# Designing a minibinder against a DUF2911 domain-containing protein

The target is a DUF2911 domain-containing protein from the Bacteroidota/Chlorobiota group.

Target sequence: MNVSRSMAVLRTTILAALLLACEFPTIAQQPILSPRDSVQMRLNGKRIFIDYGRPSMRGRVIMGGLVPYTRWWRTGANEATSFKTDADLFIGDSLVPKGEYTLYTFPSAKQWKLVVNRQTGQWGTIYTPELDLVRVGMYTRKLRKAVEKFTIRLEKTGKTTGILHLIWEKTDVWVPFRLAPNDVTKAQR

Starting binder: MNIEEAEIIFFILVILITLYNVYKILTSKDEGKDEGIALRTVIQILKVQKIYRKIVKKLREEEEDQ

A model of the two together, with the target as the first chain:
């Protein structure tokens, strides 16, 4: 093999290796598209805390597309949406005892349902329906202006009452919640 | 397919493209073609890389929020 041919083989091999090496930083250092965020409130000293991933529209159709009307939706991104409450709550008419849960939804053009599920710490694509605690009907409000990042909001409406909002695109889906009465909580323990 | 599987497939394809084109250089009777084969190897790898990056971007989007 002459010097010219050896140089062609060496150059080809080095360039191929360099192109492979260009992918190592990209593979190892992937930026998170959907950062975590949290919201909290206190009702009569009792803490309610939600930790979730915030996906963005990024030019996609959200309602009826990425947020499906035909199946459950992870209601966030990456790790599952965590819901923690220091108090027993009525969310709508359903009792949710104090503890830690995951939130999912069943989106719908008619009536969304909120799912409070006993599993915690899983990736948001993992849904075990057998661990559902409650499924609660929600209300829908149309927004004038689209919200780019999925947003969970806790609105305080009184000393013991609030509203949970799930907001994305031009949709605000919400459900009222309140502290459960003490005697109901005591009787159930 | 997950991202790790896509990565493995990409590495295998780059290795195979490189080995095939090196074999063609070493067995070619016309040394004047060596530069052309070398250039074609780089172009082939760049095409595979572009597809790989597109697939990885799609898989990341699906994993995070779908």
């Amino acid at each position: 093999m002459n010097v010219s041919r050896s140089m062609a083989v060496l150059r080809t091999t080095i360039l191929a290796a360099l192109l492979l090496a260009c992918e190592f930083p990209t593979i190892a250092q992937q930026p998170i598209l959907s950062p975590r965020d949290s919201v909290q409130m206190r009702l009569n000293g009792k803490r309610i805390f939600i930790d979730y991933g915030r996906p963005s529209m990024r030019g996609r159709v959200i309602m009826g597309g990425l947020v499906p009307y035909t199946r459950w939706w992870r209601t966030g991104a990456n790790e599952a949406t965590s819901f923690k409450t220091d108090a027993d709550l009525f969310i709508g008419d359903s009792l949710v005892p104090k503890g830690e849960y995951t939130l999912y939804t069943f989106p719908s053009a008619k009536q969304w349902k909120l799912v409070v599920n006993r599993q915690t710490g899983q990736w948001g694509t993992i849904y075990t329906p057998e661990l559902d605690l409650v499924r609660v009907g929600m209300y829908t409000r149309k927004l004038r202006k689209a919200v780019e990042k999925f947003t969970i909001r806790l609105e305080k409406t009184g000393k013991t009452t609030g509203i949970l909002h799930l907001i994305w695109e031009k949709t605000d889906v919400w459900v009222p919640f309140r502290l459960a009465p003490n005697d109901v909580t005591k009787a159930q323990r | 397919m997950n991202i790790e599987e896509a990565e493995i497939i990409f590495f295998i394809l780059v290795i195979l493209i490189t080995l095939y084109n090196v074999y063609k250089i070493l067995t070619s009777k016309d040394e004047g073609k060596d530069e052309g084969i070398a250039l074609r190897t780089v172009i082939q790898i760049l095409k595979v890389q572009k597809i790989y990056r597109k697939i990885v971007k799609k898989l990341r989007e699906e994993e995070e929020d779908q």

All structures and binding outcomes here are computed predictions, and none has been tested by experiment.

## The helical faces and the binder's C-terminal end

What does Ala38Leu/Glu63Lys do to the starting binder, our first parent? Both sites lie in its second helix: Ala38 grazes the target's Thr12, and the backbone of Glu63 hydrogen-bonds to the target's Arg74 and Trp123. The modelled interface is essentially unchanged, so the parent stays. Leu38 packs on the target's Thr12 and Leu15, while Lys63 keeps the backbone bonds and leans on Trp123. Those bonds need no particular side chain, which may explain why reversing the charge is tolerated.

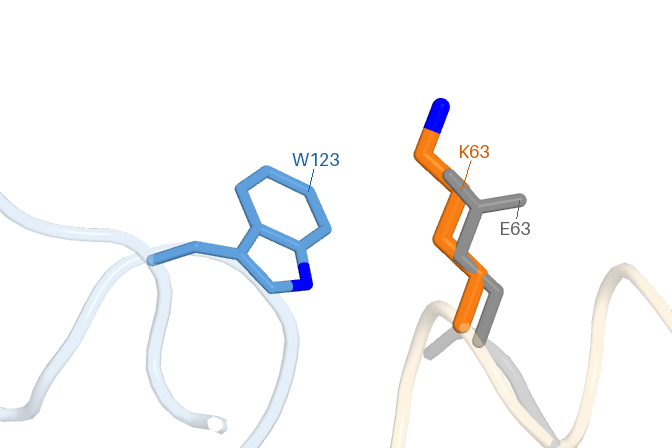
Glu63Lys beside the target's Trp123, with the old side chain in gray, the new one in orange and target residues in blue. Dashes in these pictures mark polar contacts in a single prediction; only those that persist from model to model count as bonds in the text.

How about Leu26Ala/Ile45Val? Leu26, in the binder's first helix, rests on the target's Met1 and Val9, and Ile45, in the second, on its Ala16 and Leu19. The modelled interface deteriorates, and the variant cannot be placed with confidence. Shortening both side chains probably leaves hydrophobic surface poorly covered.

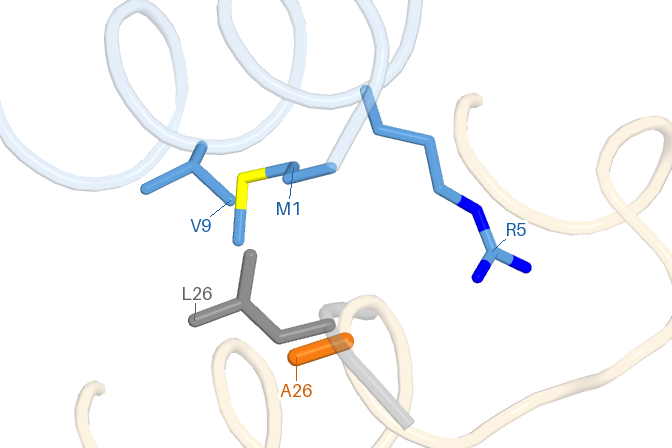
Leu26Ala with the target's Met1, Arg5 and Val9.

Where does Glu62Leu/Glu64Ile/Asp65Glu/Gln66Asp take the binder's C-terminal end? Glu62 only brushes the target's Arg74, but Glu64 packs on the target's Ile32, Leu33 and Asn78 and hydrogen-bonds to Leu33, Ser34, Arg74 and Asn78. Asp65 forms salt bridges with the target's Arg58 and Arg60, and Gln66 touches its Leu66 and Arg74. The modelled interface deteriorates, leaving no reliable pose. Isoleucine cannot make side-chain hydrogen bonds, a plausible cause, though any of the substitutions could contribute.

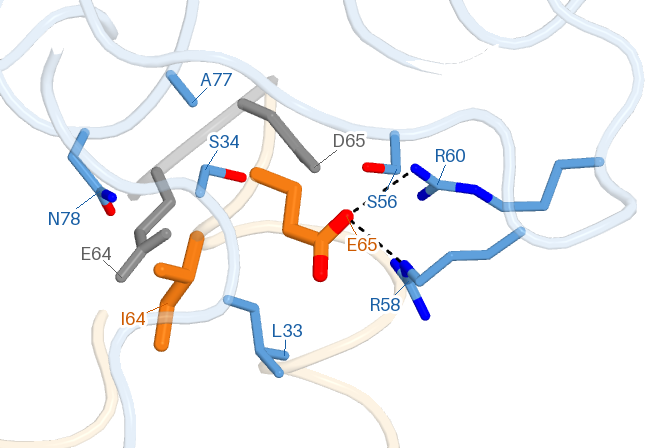
Glu64Ile and Asp65Glu near the target's Leu33, Ser34, Arg58, Arg60 and Asn78.

What follows from Val14Leu/Glu31Met/Ala38Gln/Thr41His? The binder's Val14 packs on the target's Leu20, Glu31 hydrogen-bonds to its Asn2, and Ala38 and Thr41 face its Thr12. Here the modelled interface deteriorates, with no dependable placement. Crowding between the helices or the loss of the bond to Asn2 could be responsible, but this variant cannot separate them.

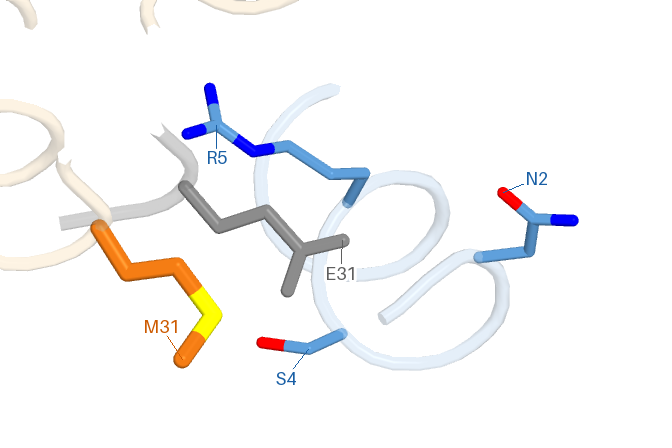
Glu31Met near the target's Asn2, Ser4 and Arg5.

And Val14Ala/Glu63Asp, which shortens the binder's side chains facing the target's Leu20 and Trp123? The modelled interface holds about level, and the parent is retained. Ala14 still reaches Leu20, and Asp63 keeps the backbone bonds while packing on Trp123. Position 63 again appears to work mainly through its backbone.

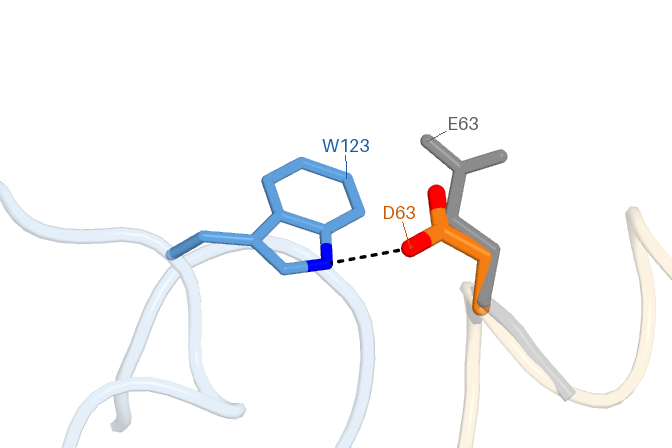
Glu63Asp beside the target's Trp123.

What comes of Leu46Val/Glu61Gln/Glu64Lys/Asp65Ala? The binder's Leu46 packs on the target's Leu19, Glu61 and Asp65 pair with the target's Arg58, and Glu64 bonds to its loops at Ser34 and Asn78. The modelled interface deteriorates, and no trustworthy pose emerges. Removing three acids and adding a lysine probably suits this arginine-rich region poorly.

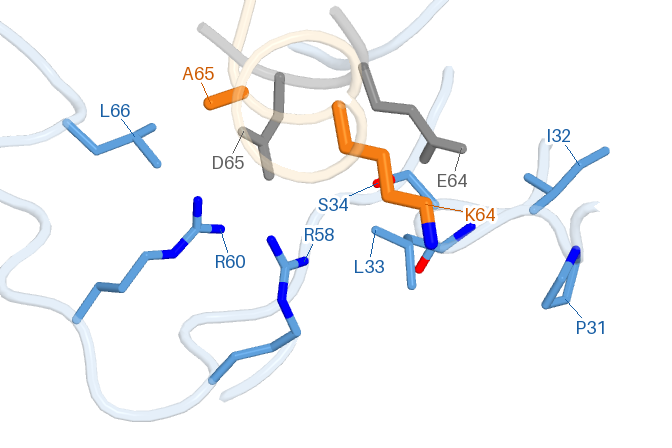
Glu64Lys and Asp65Ala, laid onto the parent's pose, near the target's Leu33, Ser34, Arg58 and Arg60.

How does Phe11Ile/Glu64Gln fare? The binder's Phe11 lies on the target's Leu20 and Phe24, and Glu64 holds its network around the target's Ser34. Once more the modelled interface deteriorates and the placement is uncertain. Glutamine has nearly glutamate's shape, but swaps a charged hydrogen-bond acceptor for a neutral donor group. That may upset the network, although Ile11 could also matter.

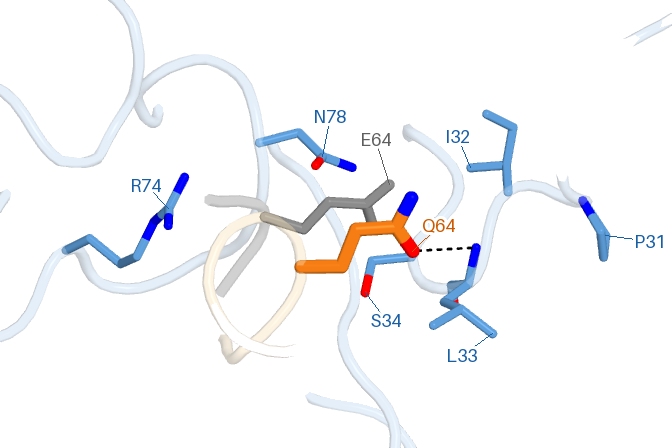
Glu64Gln among the target's Ile32, Leu33, Ser34, Arg74 and Asn78.

## Around the target's Glu23 and Gln30

What happens with Phe10His/Phe11Thr? These first-helix aromatics of the binder both cover the target's Leu20, with Phe10 also on Glu23 and Phe11 on Phe24. The modelled interface improves, and this variant becomes the parent. His10 packs on Glu23 and Thr11 on Leu20, while the binder's Gln49 moves its hydrogen bond from Glu23 to the backbone of the target's Leu19. Histidine may be a better neighbor for a carboxylate, and less bulk may let the helices settle, but neither substitution is tested alone.

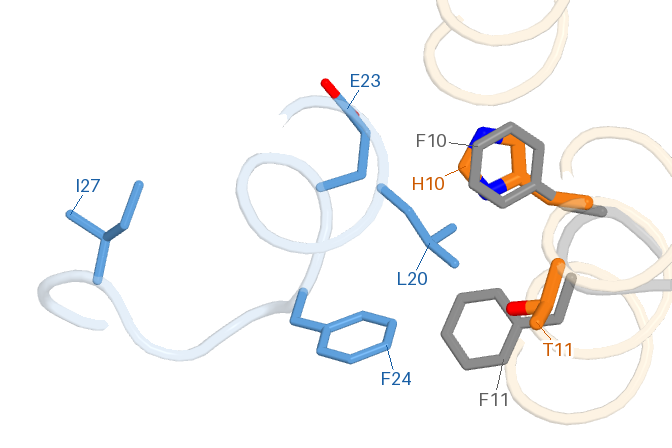
Phe10His and Phe11Thr facing the target's Leu20, Glu23, Phe24 and Ile27.

What about Lys33Ala/Gln49Lys? The binder's Lys33 has no lasting target contact, whereas Gln49 packs on the target's Leu19 and Glu23 and bonds to the Leu19 backbone. The modelled interface deteriorates. Lys49 keeps that bond and gains a salt bridge to Glu23, but stops packing on Leu19. The binder's Arg53 already pairs with Glu23, so another positive charge may add little; Ala33 could also affect the binder itself.

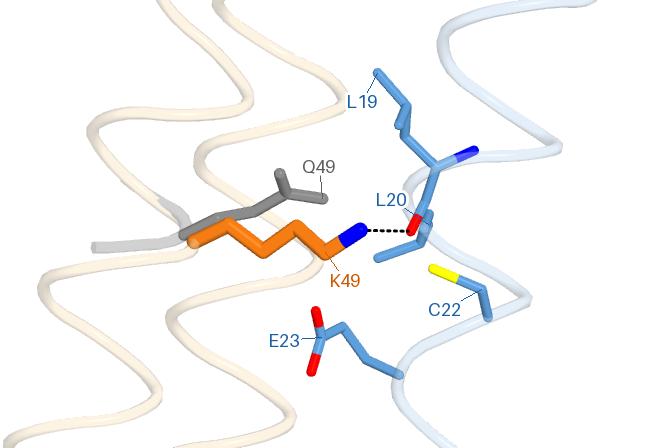
Lys49 replacing Gln49 near the target's Leu19, Leu20, Cys22 and Glu23.

Which way does Glu7Gln/Arg60Ser go? In the current parent, the binder's Glu7 skims the target's Phe24, and its Arg60 only grazes the target's Gln30 and Pro31. The modelled interface improves, giving a new parent. Ser60 packs on Gln30, Gln7 lightly touches Phe24 and Ile27, and the binder's Ile3 and Val56 now pack on the target's Ile27. Dropping a long side chain and a charge may allow a closer fit, even though the binder's Glu61 loses its salt bridge to the target's Arg58.

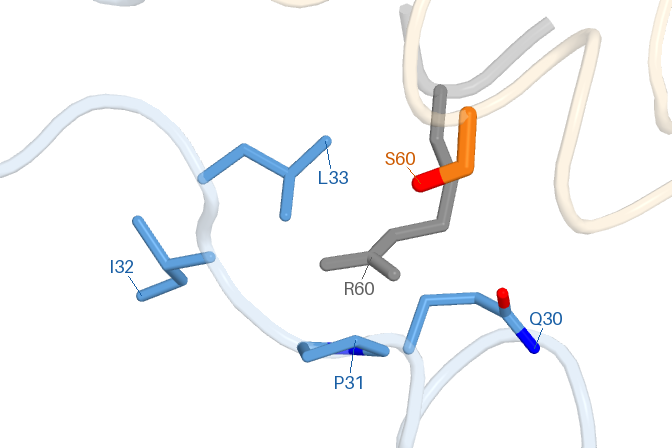
The binder's Arg60Ser beside the target's Gln30, Pro31, Ile32 and Leu33.

## The Ser34 loop and the target's N-terminal helix

What is the effect of Val22Trp/Glu64Asp? The binder's Val22 packs on the target's Val9, and Glu64 both packs and hydrogen-bonds around the target's Leu33 and Ser34. The modelled interface deteriorates sharply. Trp22 adds a hydrogen bond to the target's Thr13, but the binder's Leu26 loses Val9. Asp64 retains the charge and bonds to Ser34 and Asn78, yet no longer packs on the target's Ile32, Leu33 or Asn78. Aspartate may be too short, tryptophan too bulky, or both.

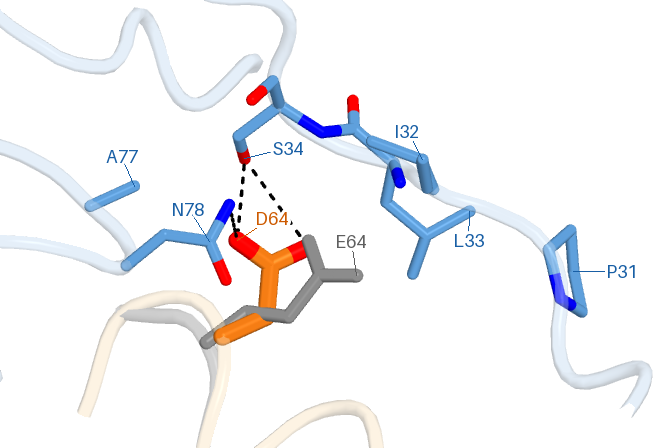
Glu64Asp among the target's Ile32, Leu33, Ser34 and Asn78.

What does Thr18Phe/Val42Tyr bring, at binder sites that rest on the target's Ala16 and Leu15 respectively? The modelled interface deteriorates by a wide margin. Phe18 extends to the target's Thr12 and Thr13, and Tyr42 to its Leu19, while the binder's Leu26 loses Val9. The added contacts do not explain the outcome; perhaps the rings disturb how the helices sit together.

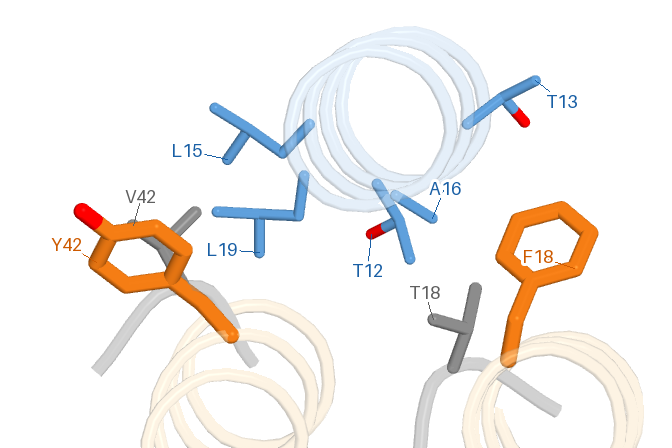
Thr18Phe and Val42Tyr against the target's Thr12, Thr13, Leu15, Ala16 and Leu19.

How does the complex respond to Ser60Arg/Glu64Gln? The binder's Ser60 packs on the target's Gln30, and Glu64 spans the target's Leu33, Ser34 and Asn78. A large deterioration of the modelled interface follows. Arg60 hydrogen-bonds to Gln30, but the binder's Ile3 and Val56 lose the target's Ile27, and Gln64 loses the bonds to Ser34 and Arg74. Every variant replacing Glu64 has fared worse, suggesting that both its length and charge matter, though it is never changed alone.

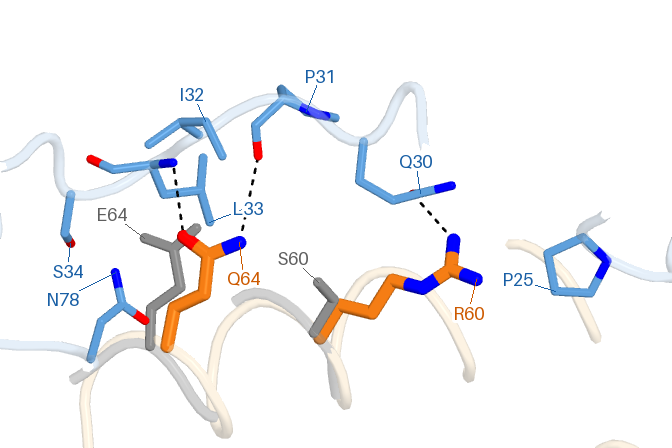
Ser60Arg and Glu64Gln near the target's Gln30, Leu33, Ser34 and Asn78.

What happens to this parent with Leu26Ala/Ile45Gly? The binder's Leu26 still covers the target's Met1 and Val9, and Ile45 its Ala16 and Leu19. The modelled interface deteriorates severely. Ala26 makes only glancing contact with the target's Met1 and Arg5, and Gly45 scarcely reaches Leu19. As with the earlier shortening of this pair, lost hydrophobic packing is the likely cause, and glycine may also weaken the helix.

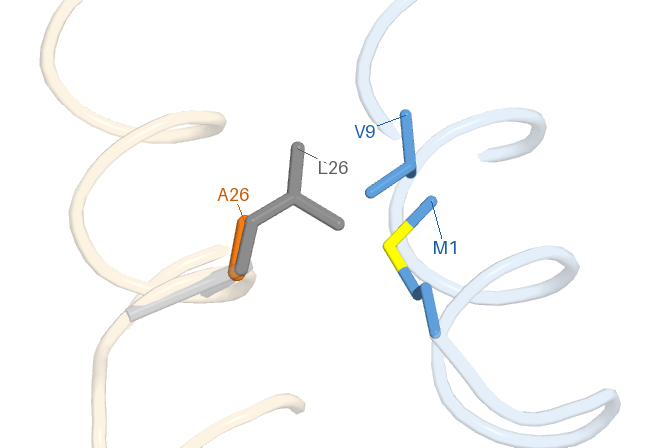
Leu26Ala with the target's Met1 and Val9.

And what of Ile3Leu/Val22Leu/Ile25Met/Glu62Ile? The binder's Ile3 packs on the target's Ile27, Val22 on its Val9 and Ile25 on its Arg5, while Glu62 has no steady partner. The modelled interface improves, and these substitutions are kept. Leu22 reaches the target's Val9 and Thr12, and Met25 packs on Ala8 and Val9 while keeping its backbone bond to Arg5. Leu3 stays on Ile27, and Ile62 brushes the target's Arg74. Longer, flexible aliphatic side chains may fit this helix better, though the credit belongs to the whole set.

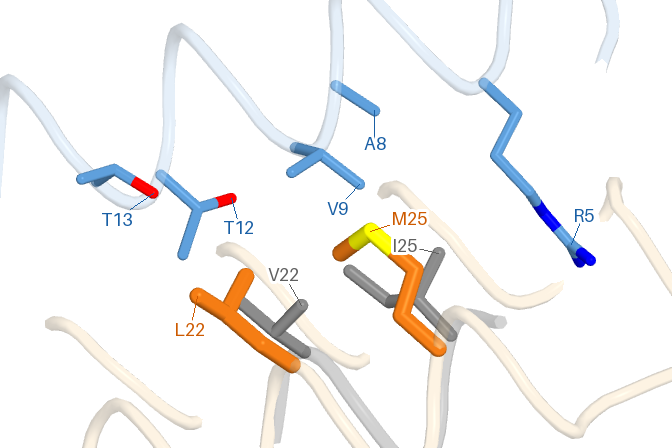
Val22Leu and Ile25Met against the target's Arg5, Ala8, Val9, Thr12 and Thr13.

## The interface as a whole

That last variant is the best design, with a confidently modelled interface far better than the starting one. It carries Ile3Leu/Glu7Gln/Phe10His/Phe11Thr/Val22Leu/Ile25Met/Arg60Ser/Glu62Ile.

Final binder: MNLEEAQIIHTILVILITLYNLYKMLTSKDEGKDEGIALRTVIQILKVQKIYRKIVKKLSEIEEDQ

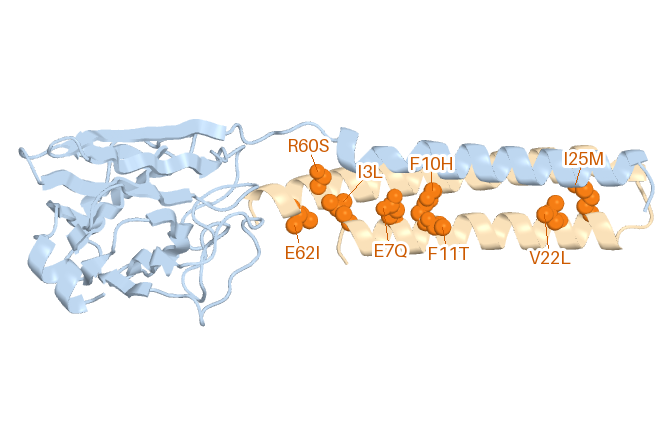
The final complex, with the target in pale blue, the binder in pale orange and the side chains that differ from the start as orange spheres.

So what does this target want? Along its helix from Ala8 to Leu19, the predictions favor medium-sized aliphatic side chains: the binder's Leu22, Met25, Leu26, Val42 and Ile45. Around the target's Leu20 and Glu23, they favor His10 and Thr11 over two phenylalanines, alongside the binder's Gln49 and Arg53. A small residue at binder position 60 accompanies better packing on the target's Ile27.

At the ends of the interface, the favored designs keep acids. The binder's Asp34 and Glu35 pair with the target's Arg5 and Arg11, Asp65 pairs with the target's Arg58 and Arg60, and Glu64 ties together the target's loops at Ser34 and Asn78. Position 63 accepts either charge.

Since substitutions always come in groups, the cautions apply to combinations. The predictions disfavor variants that replace Glu64, shrink Leu26 and Ile45 together, put lysine at 49, or bring large aromatics to binder positions 18, 22 and 42, even when these add contacts.